The target is UPF0434 protein NCAST_36_00620, from Mycobacteriales.

Target sequence: MAHESTIDATLLGLLACPQDKGPLQLVRTEADASVLYNPRLRRAYPIDNGIPVLLVDEARDVGEAEHEFFTAQS

Starting antibody Fv, numbered sequentially along each chain: VH: QVQLQQWGAGLLKPSETLSLTCAVYGGSLRDSIWSWIRQPPGKGLEWIGEILSSGITNYNPSLKSRVTMSVDTSKNQFSLKVSSVTAADTAVYFCARQDLTREAIDVWGKGTTVTVSS VL: QSVLTQPPSASGTPGQRVSISCSGSSSNIGSHLVWWYQQLPGTAPKLLIFDNNKRPSGVPDRFSGSKSGTSASLAISGLRSEDEADYYCAASDNKDRMKVFGTGTKVTVL

Co-folded model of the target and the binder:
């Protein structure tokens, strides 16, 4: 499935990072999974069956190599 | 389950290049971030660097000038080279996987002992 | 480079609780998730705790982790002889842009 089918642009614009309340980017991992990324805090939030999981405890840290991969997508 | 098998030359002379390879079974290079970590005899763990299947790398700044990591996606393998070795590079070298869902290095190879002769 | 500092050793008798501290800084533990590894003699490290306090499947609940400020702690309750091993904390570090491991703690069961 195309990664754009998981979160549309209208919904993305309504979402905020639960930690700093700033905007999130919709990016894809190398495994072609969509995640919601905060490039300021380097935190990625999962999308579970099309549903954003915006919980601080469910986020993961994003390392330097993966950050570079994500930011190249914008 | 992902399993890692690693190999490479275990005995080197000073100034030679260390070269190690890690094969990934039960998963694809695209599924994870791949790392090398080393442990000198009787000492702690030292992170060397990480690589993505796309070839993007990040290296420990203290080693960066001598380290090169690479991937071979057709063989589902990733590799480490350390140039200009000295006795300080004597260690057990581990390849490892970081699961993309939980930023932890969670699968380790068995290790390759590398000894740099005096 | 940044260093996560652990006591070099800790000990207890069977059934006791042993705690291992891991001291870092705002650039690592203060900003990032912490994980812990157990390394039995002659083996590769094994993930023991991830995301500060979560246990992978197969890790007994007598192992627990916590984080406060720039420090983390691993506790082993109900200490057993098979817990005799080296233990390492780890975290990402923003200043050095790398992963860092703790200095390691050898746990001895008396």
């Amino acid at each position: 499935m195309a990664h754009e089918s998981t979160i549309d642009a209208t919904l993305l614009g309504l979402l905020a990072c639960p930690q700093d309340k700033g905007p999130l980017q919709l990016v894809r991992t190398e495994a072609d999974a969509s995640v919601l990324y905060n490039p300021r805090l380097r935190r990625a939030y999962p999308i579970d069956n099309g549903i954003p999981v915006l919980l601080v405890d469910e986020a993961r840290d994003v390392g330097e190599a993966e950050h570079e991969f994500f930011t190249a997508q914008s | 389950q992902v399993q890692l098998q690693q190999w490479g030359a275990g005995l080197l002379k000073p100034s030679e290049t260390l070269s190690l390879t890690c094969a990934v079974y039960g998963g694809s290079l695209r599924d994870s971030i791949w790392s090398w970590i080393r442990q000198p005899p009787g000492k702690g763990l030292e992170w060397i660097g990480e690589i993505l299947s796309s070839g993007i790398t990040n290296y420990n700044p203290s080693l960066k000038s001598r380290v090169t990591m690479s991937v071979d996606t057709s063989k589902n393998q990733f590799s480490l080279k350390v140039s200009s070795v000295t006795a300080a590079d004597t260690a057990v070298y581990f390849c490892a996987r970081q699961d993309l869902t939980r930023e932890a290095i969670d699968v380790w190879g068995k290790g390759t002992t590398v000894t740099v002769s005096s | 480079q940044s260093v996560l500092t652990q006591p070099p050793s800790a000990s207890g008798t069977p059934g006791q609780r042993v705690s291992i501290s891991c001291s870092g800084s705002s650039s690592n533990i203060g900003s990032h998730l912490v994980w812990w590894y157990q390394q039995l003699p002659g083996t590769a490290p094994k993930l023991l705790i991830f995301d500060n306090n979560k246990r992978p499947s197969g890790v007994p609940d007598r192992f627990s982790g916590s984080k406060s400020g720039t420090s983390a702690s691993l506790a082993i309750s109900g200490l057993r002889s098979e817990d005799e091993a080296d233990y390492y904390c780890a975290a990402s570090d923003n200043k050095d842009r790398m992963k860092v491991f703790g200095t390691g703690t050898k746990v001895t069961v008396l």

All structures and changes in binding described here are predictions rather than measurements.

## Variant 1: heavy S32E

Heavy S32E reduces predicted binding. In the starting design, the first incumbent, this CDR-H1 serine only grazes target Glu30. The variant has no reliable modelled placement, but a longer, negatively charged side chain plausibly repels that glutamate.

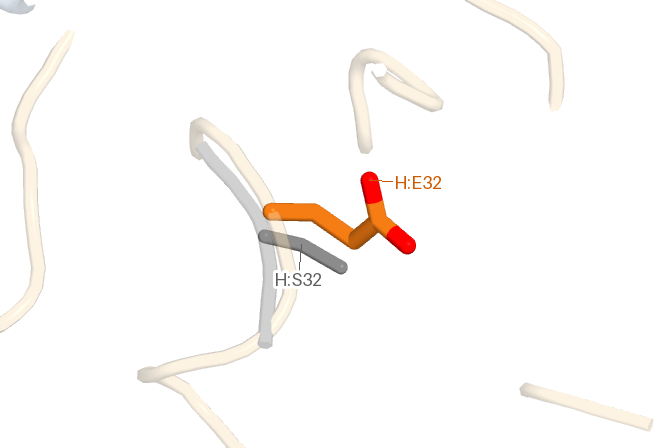
Heavy S32E, with the old side chain gray and the new one orange; target residues, blue in close-ups, are too distant to appear here. Dashes in these pictures mark polar contacts in a single prediction; only those that persist from model to model count as bonds in the text.

## Variant 2: heavy D31M

With heavy D31M, computed binding goes down sharply. Heavy Asp31 makes only glancing contact with target Ala31, and the methionine variant cannot be positioned with confidence. So faint a contact does not explain so large a loss.

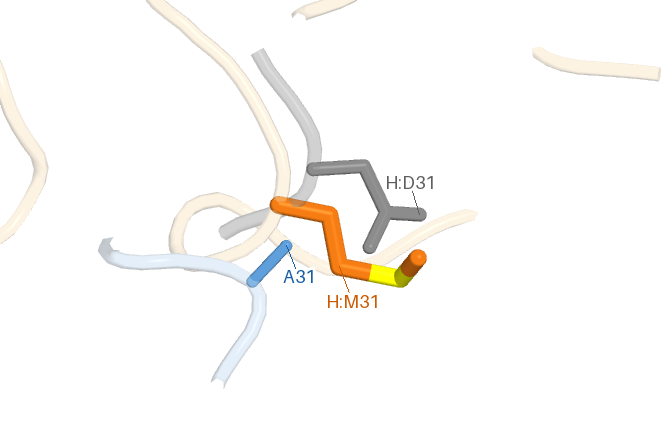
Heavy D31M beside target Ala31.

## Variant 3: heavy R30F

The heavy R30F swap ranks worse. Heavy Arg30 lies against target Glu30 and hydrogen-bonds to its backbone, while its own backbone bonds to that of target Ala31. The new contacts are uncertain, but phenylalanine has no side-chain hydrogen-bond donor, which may account for the drop.

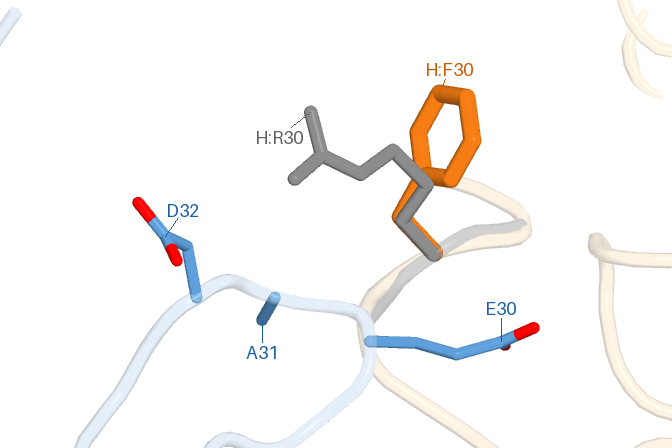
Heavy R30F with target Glu30, Ala31 and Asp32.

## Variant 4: heavy E50M

Heavy E50M is predicted to diminish binding. This CDR-H2 glutamate touches target Ala65 and hydrogen-bonds to its backbone. Methionine yields no dependable complex; it has similar reach but accepts hydrogen bonds poorly, suggesting that the polar tip matters.

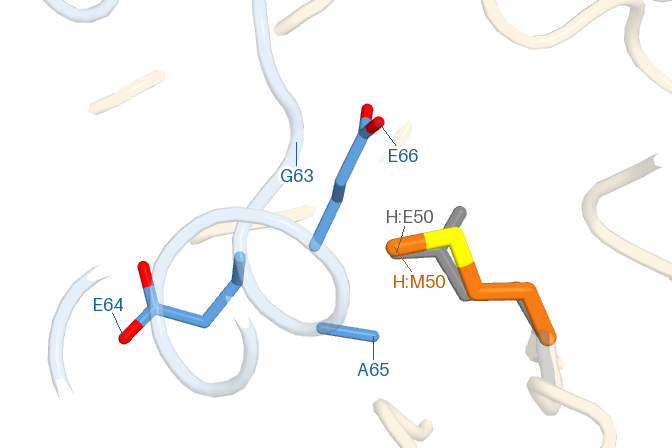
Heavy E50M, overlaid on the incumbent's pose, near target Gly63 through Glu66.

## Variant 5: heavy N58L

By the model, heavy N58L is much less likely to bind. Heavy Asn58 rests against target Glu64, whereas leucine's position is unresolved. The two are similar in size, so a polar amide probably suits this charged neighbour better than a branched hydrocarbon.

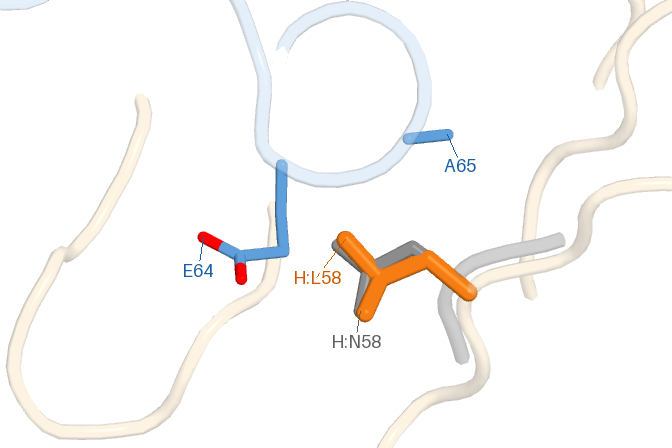
Heavy N58L next to target Glu64 and Ala65.

## Variant 6: heavy E103H

Predicted binding is improved by heavy E103H. The CDR-H3 glutamate sits against target Asp61, bringing two negative charges together. Histidine lies against target Arg60 instead. Relief of the repulsion probably outweighs the accompanying loss of a hydrogen bond from the heavy Leu100 backbone to that arginine. This variant becomes the incumbent.

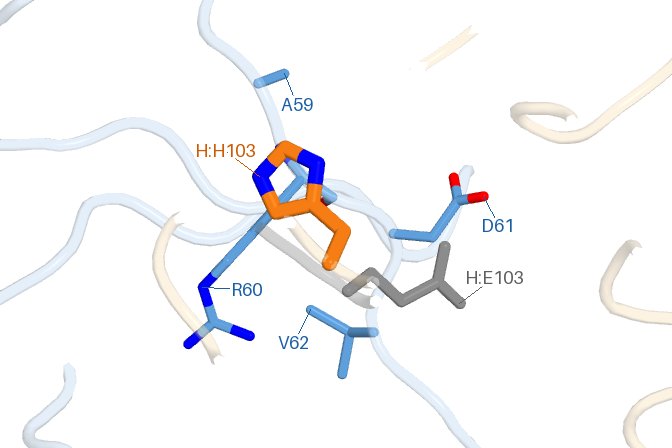
Heavy E103H with target Ala59, Arg60, Asp61 and Val62.

## Variant 7: heavy D31W

Heavy D31W ranks far worse than the new incumbent. Aspartate scarcely reaches target Ala31, and tryptophan leaves the complex ill defined. Both hydrophobic replacements fare badly, so a small, polar residue may support the loop here, although the contacts offer no clear reason.

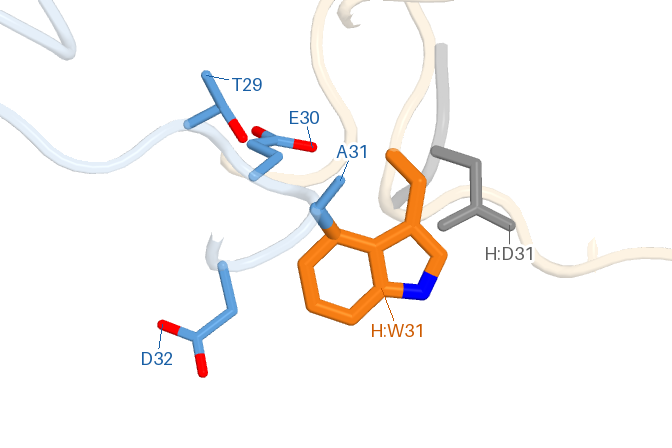
Heavy D31W near target Thr29 through Asp32.

## Variant 8: heavy S54M

Computed binding falls steeply with heavy S54M. This CDR-H2 serine hydrogen-bonds to target Glu30 through both its backbone and its hydroxyl. No trustworthy arrangement emerges for methionine, which lacks the hydroxyl and may be too long for the site.

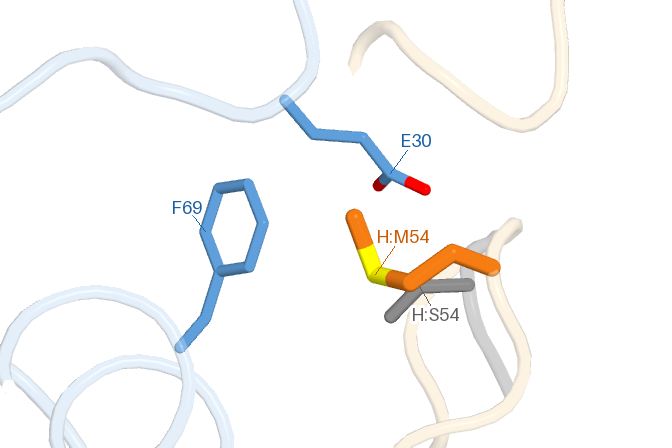
Heavy S54M beside target Glu30 and Phe69.

## Variant 9: light R97L

Light R97L greatly reduces predicted binding. From CDR-L3, light Arg97 forms a salt bridge with target Glu64. The model cannot settle the variant on the target, and leucine's inability to pair with a carboxylate is a likely cause.

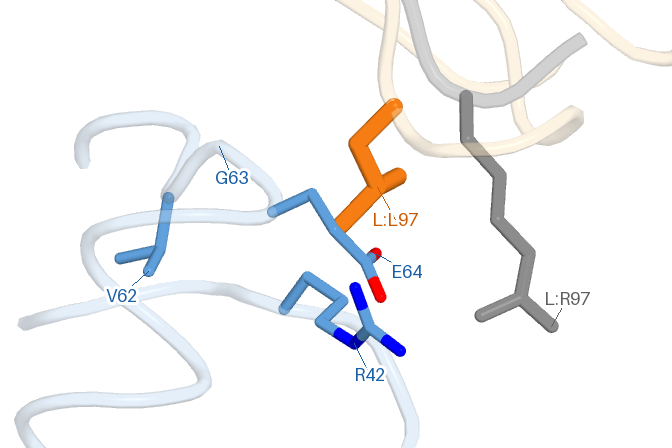
Light R97L, overlaid on the incumbent's pose, with target Arg42, Val62, Gly63 and Glu64.

## Variant 10: heavy L52W

The heavy L52W variant is far less likely to bind, by the model. Heavy Leu52 nestles among target Glu30, Ala65 and Phe69. Tryptophan's contacts cannot be assigned reliably, but its double ring is probably too bulky for this partly nonpolar patch.

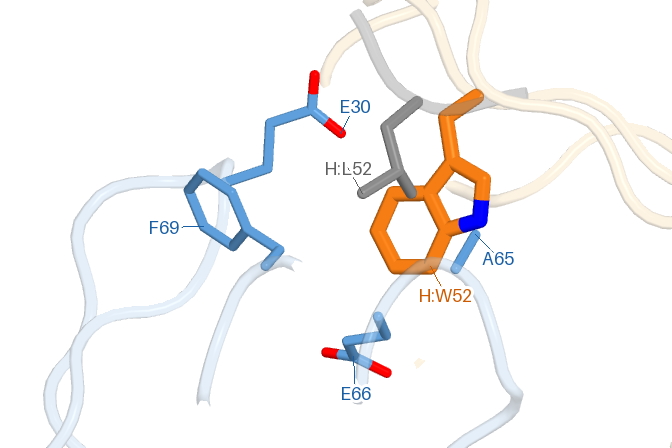
Heavy L52W among target Glu30, Ala65, Glu66 and Phe69.

## Variant 11: heavy H103Y

Heavy H103Y ranks worse. Tyrosine trades histidine's contact with target Arg60 for contacts with target Asp61 and Val62, and the heavy Leu100 backbone regains its hydrogen bond to Arg60. Since tyrosine is uncharged, avoiding repulsion seems only part of the story: histidine's smaller size or its fit against the arginine may also count.

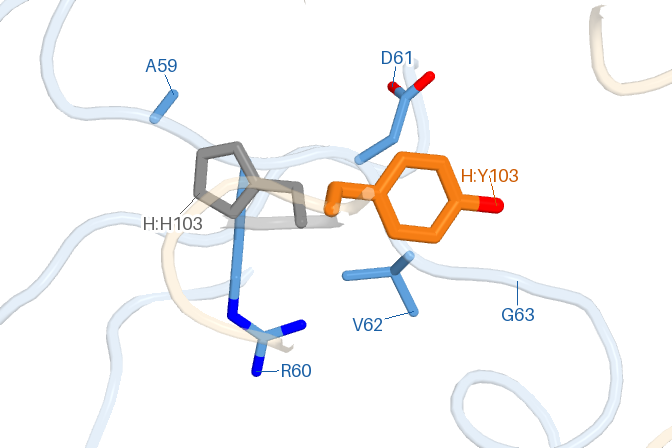
Heavy H103Y along target Ala59 through Gly63.

## Variant 12: heavy L52V

Heavy L52V is predicted to diminish binding severely. Valine keeps leucine's hydrophobic character but is shorter and branches nearer the backbone. Its placement is uncertain, and it may simply fail to span target Glu30, Ala65 and Phe69 as leucine does.

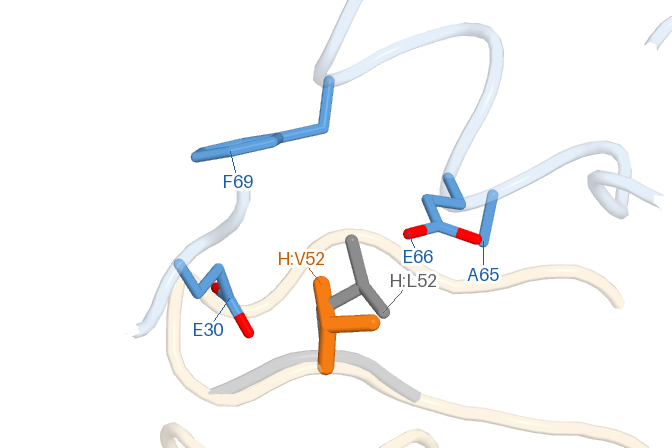
Heavy L52V, overlaid on the incumbent's pose, with target Glu30, Ala65, Glu66 and Phe69.

## Variant 13: heavy I56R

With heavy I56R, predicted binding is much reduced. Heavy Ile56 leans on Ala65, Glu68 and Phe69 of a target helix. Arginine could in principle pair with the glutamate, yet no convincing complex forms, suggesting that this surface prefers a compact hydrophobic partner.

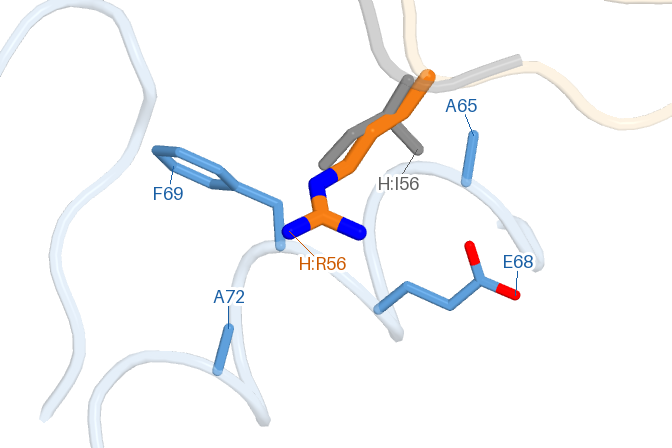
Heavy I56R with target Ala65, Glu68, Phe69 and Ala72.

## Variant 14: heavy L52Y

Heavy L52Y ranks far worse. Leucine's fit against target Glu30, Ala65 and Phe69 again gives way to an uncertain arrangement. With two larger aromatics and the smaller valine all costly, the site appears to select for leucine's size and shape.

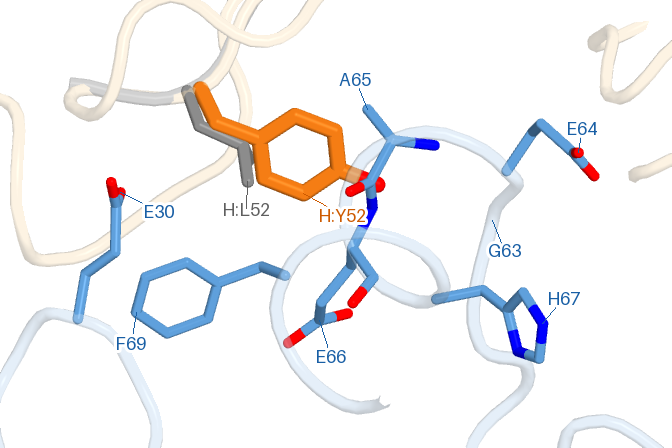
Heavy L52Y, overlaid on the incumbent's pose, amid target residues including Glu30, Ala65 and Phe69.

## Variant 15: heavy S54V

Computed binding goes down with heavy S54V. Valine keeps the backbone hydrogen bond to target Glu30 and settles against that residue and target Phe69, but loses the bond made by serine's hydroxyl. The added contact apparently does not repay that loss.

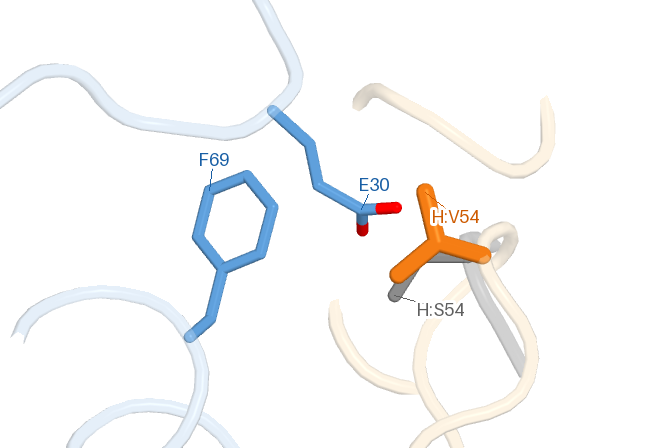
Heavy S54V with target Glu30 and Phe69.

## Variant 16: heavy S32G

Heavy S32G is predicted to boost binding. Glycine, like serine, only brushes target Glu30. Elsewhere, heavy Leu100 exchanges close packing against target Arg60 for a backbone hydrogen bond to it, and light Arg97 draws against target Glu64. The local contacts do not explain the gain; glycine may let the loop adopt a shape less accessible to serine or glutamate. The swap joins heavy E103H in the incumbent.

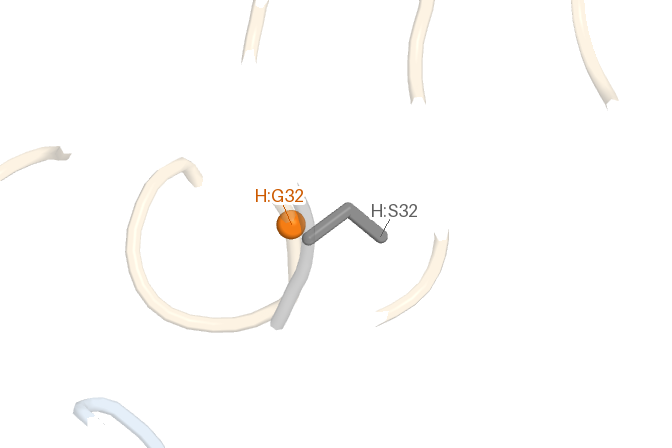
Heavy S32G, with no target residue near enough to be drawn.

## Variant 17: light H32F

Light H32F improves predicted binding. The CDR-L1 histidine both touches target Asp61 and hydrogen-bonds to it. Phenylalanine keeps the contact without the bond, while light Arg97 loses its recent packing against target Glu64 but retains the salt bridge. These losses do not explain an improvement, though the larger ring may fit the local surface better. This swap is also carried forward.

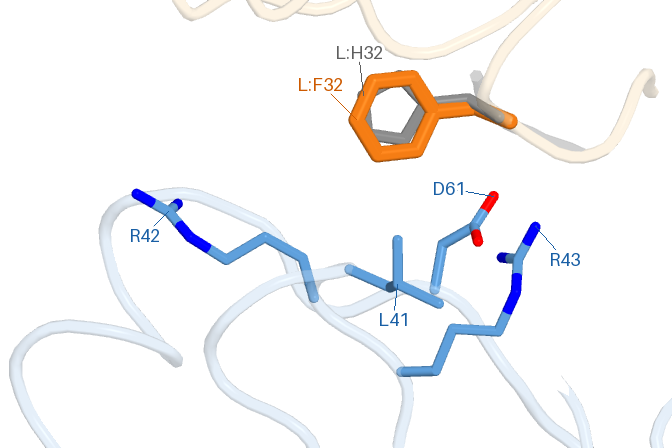
Light H32F with target Leu41, Arg42, Arg43 and Asp61.

## Variant 18: heavy S54P

The heavy S54P swap ranks worse. Proline touches target Glu30 and Phe69 but, having neither a hydroxyl nor a backbone NH, forfeits serine's hydrogen bonding to Glu30. Heavy Leu52 also shifts its contact from target Glu30 to Glu66. As with methionine and valine, lost hydrogen bonding probably contributes.

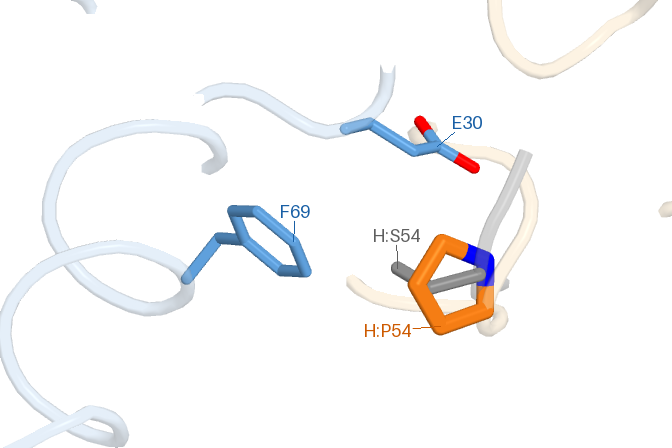
Heavy S54P beside target Glu30 and Phe69.

## The resulting design

The best design combines heavy S32G + heavy E103H + light H32F. It ranks far better than the start, and its interface is predicted with moderate confidence.

Final sequence: VH: QVQLQQWGAGLLKPSETLSLTCAVYGGSLRDGIWSWIRQPPGKGLEWIGEILSSGITNYNPSLKSRVTMSVDTSKNQFSLKVSSVTAADTAVYFCARQDLTRHAIDVWGKGTTVTVSS VL: QSVLTQPPSASGTPGQRVSISCSGSSSNIGSFLVWWYQQLPGTAPKLLIFDNNKRPSGVPDRFSGSKSGTSASLAISGLRSEDEADYYCAASDNKDRMKVFGTGTKVTVL

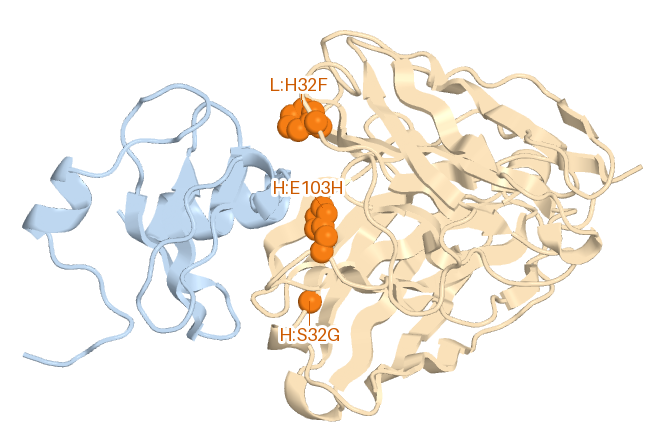
The final complex, with the target pale blue, the binder pale orange and side chains that differ from the start as orange spheres.

Against this largely acidic site, the predictions favor polar partners around a closely fitted hydrophobic patch. Heavy Arg30, Ser53 and Ser54 supply hydrogen bonds to target Glu30, heavy Glu50 bonds to the backbone of target Ala65, and target Glu64 is met by polar heavy Asn58 and positive light Arg97. Beside target Ala65 and Phe69, the preference is for medium-sized aliphatic side chains, heavy Leu52 and Ile56. Near target Arg60 and Asp61, the model favors the rings of heavy His103 and light Phe32, and at the interface edge, heavy Asp31 and Gly32.

The predictions argue against placing a negative charge beside target Asp61 or Glu30, resizing heavy Leu52, or putting arginine at heavy position 56. They also disfavor exchanging polar interface residues for hydrophobic ones, with light position 32 the only exception among those tested.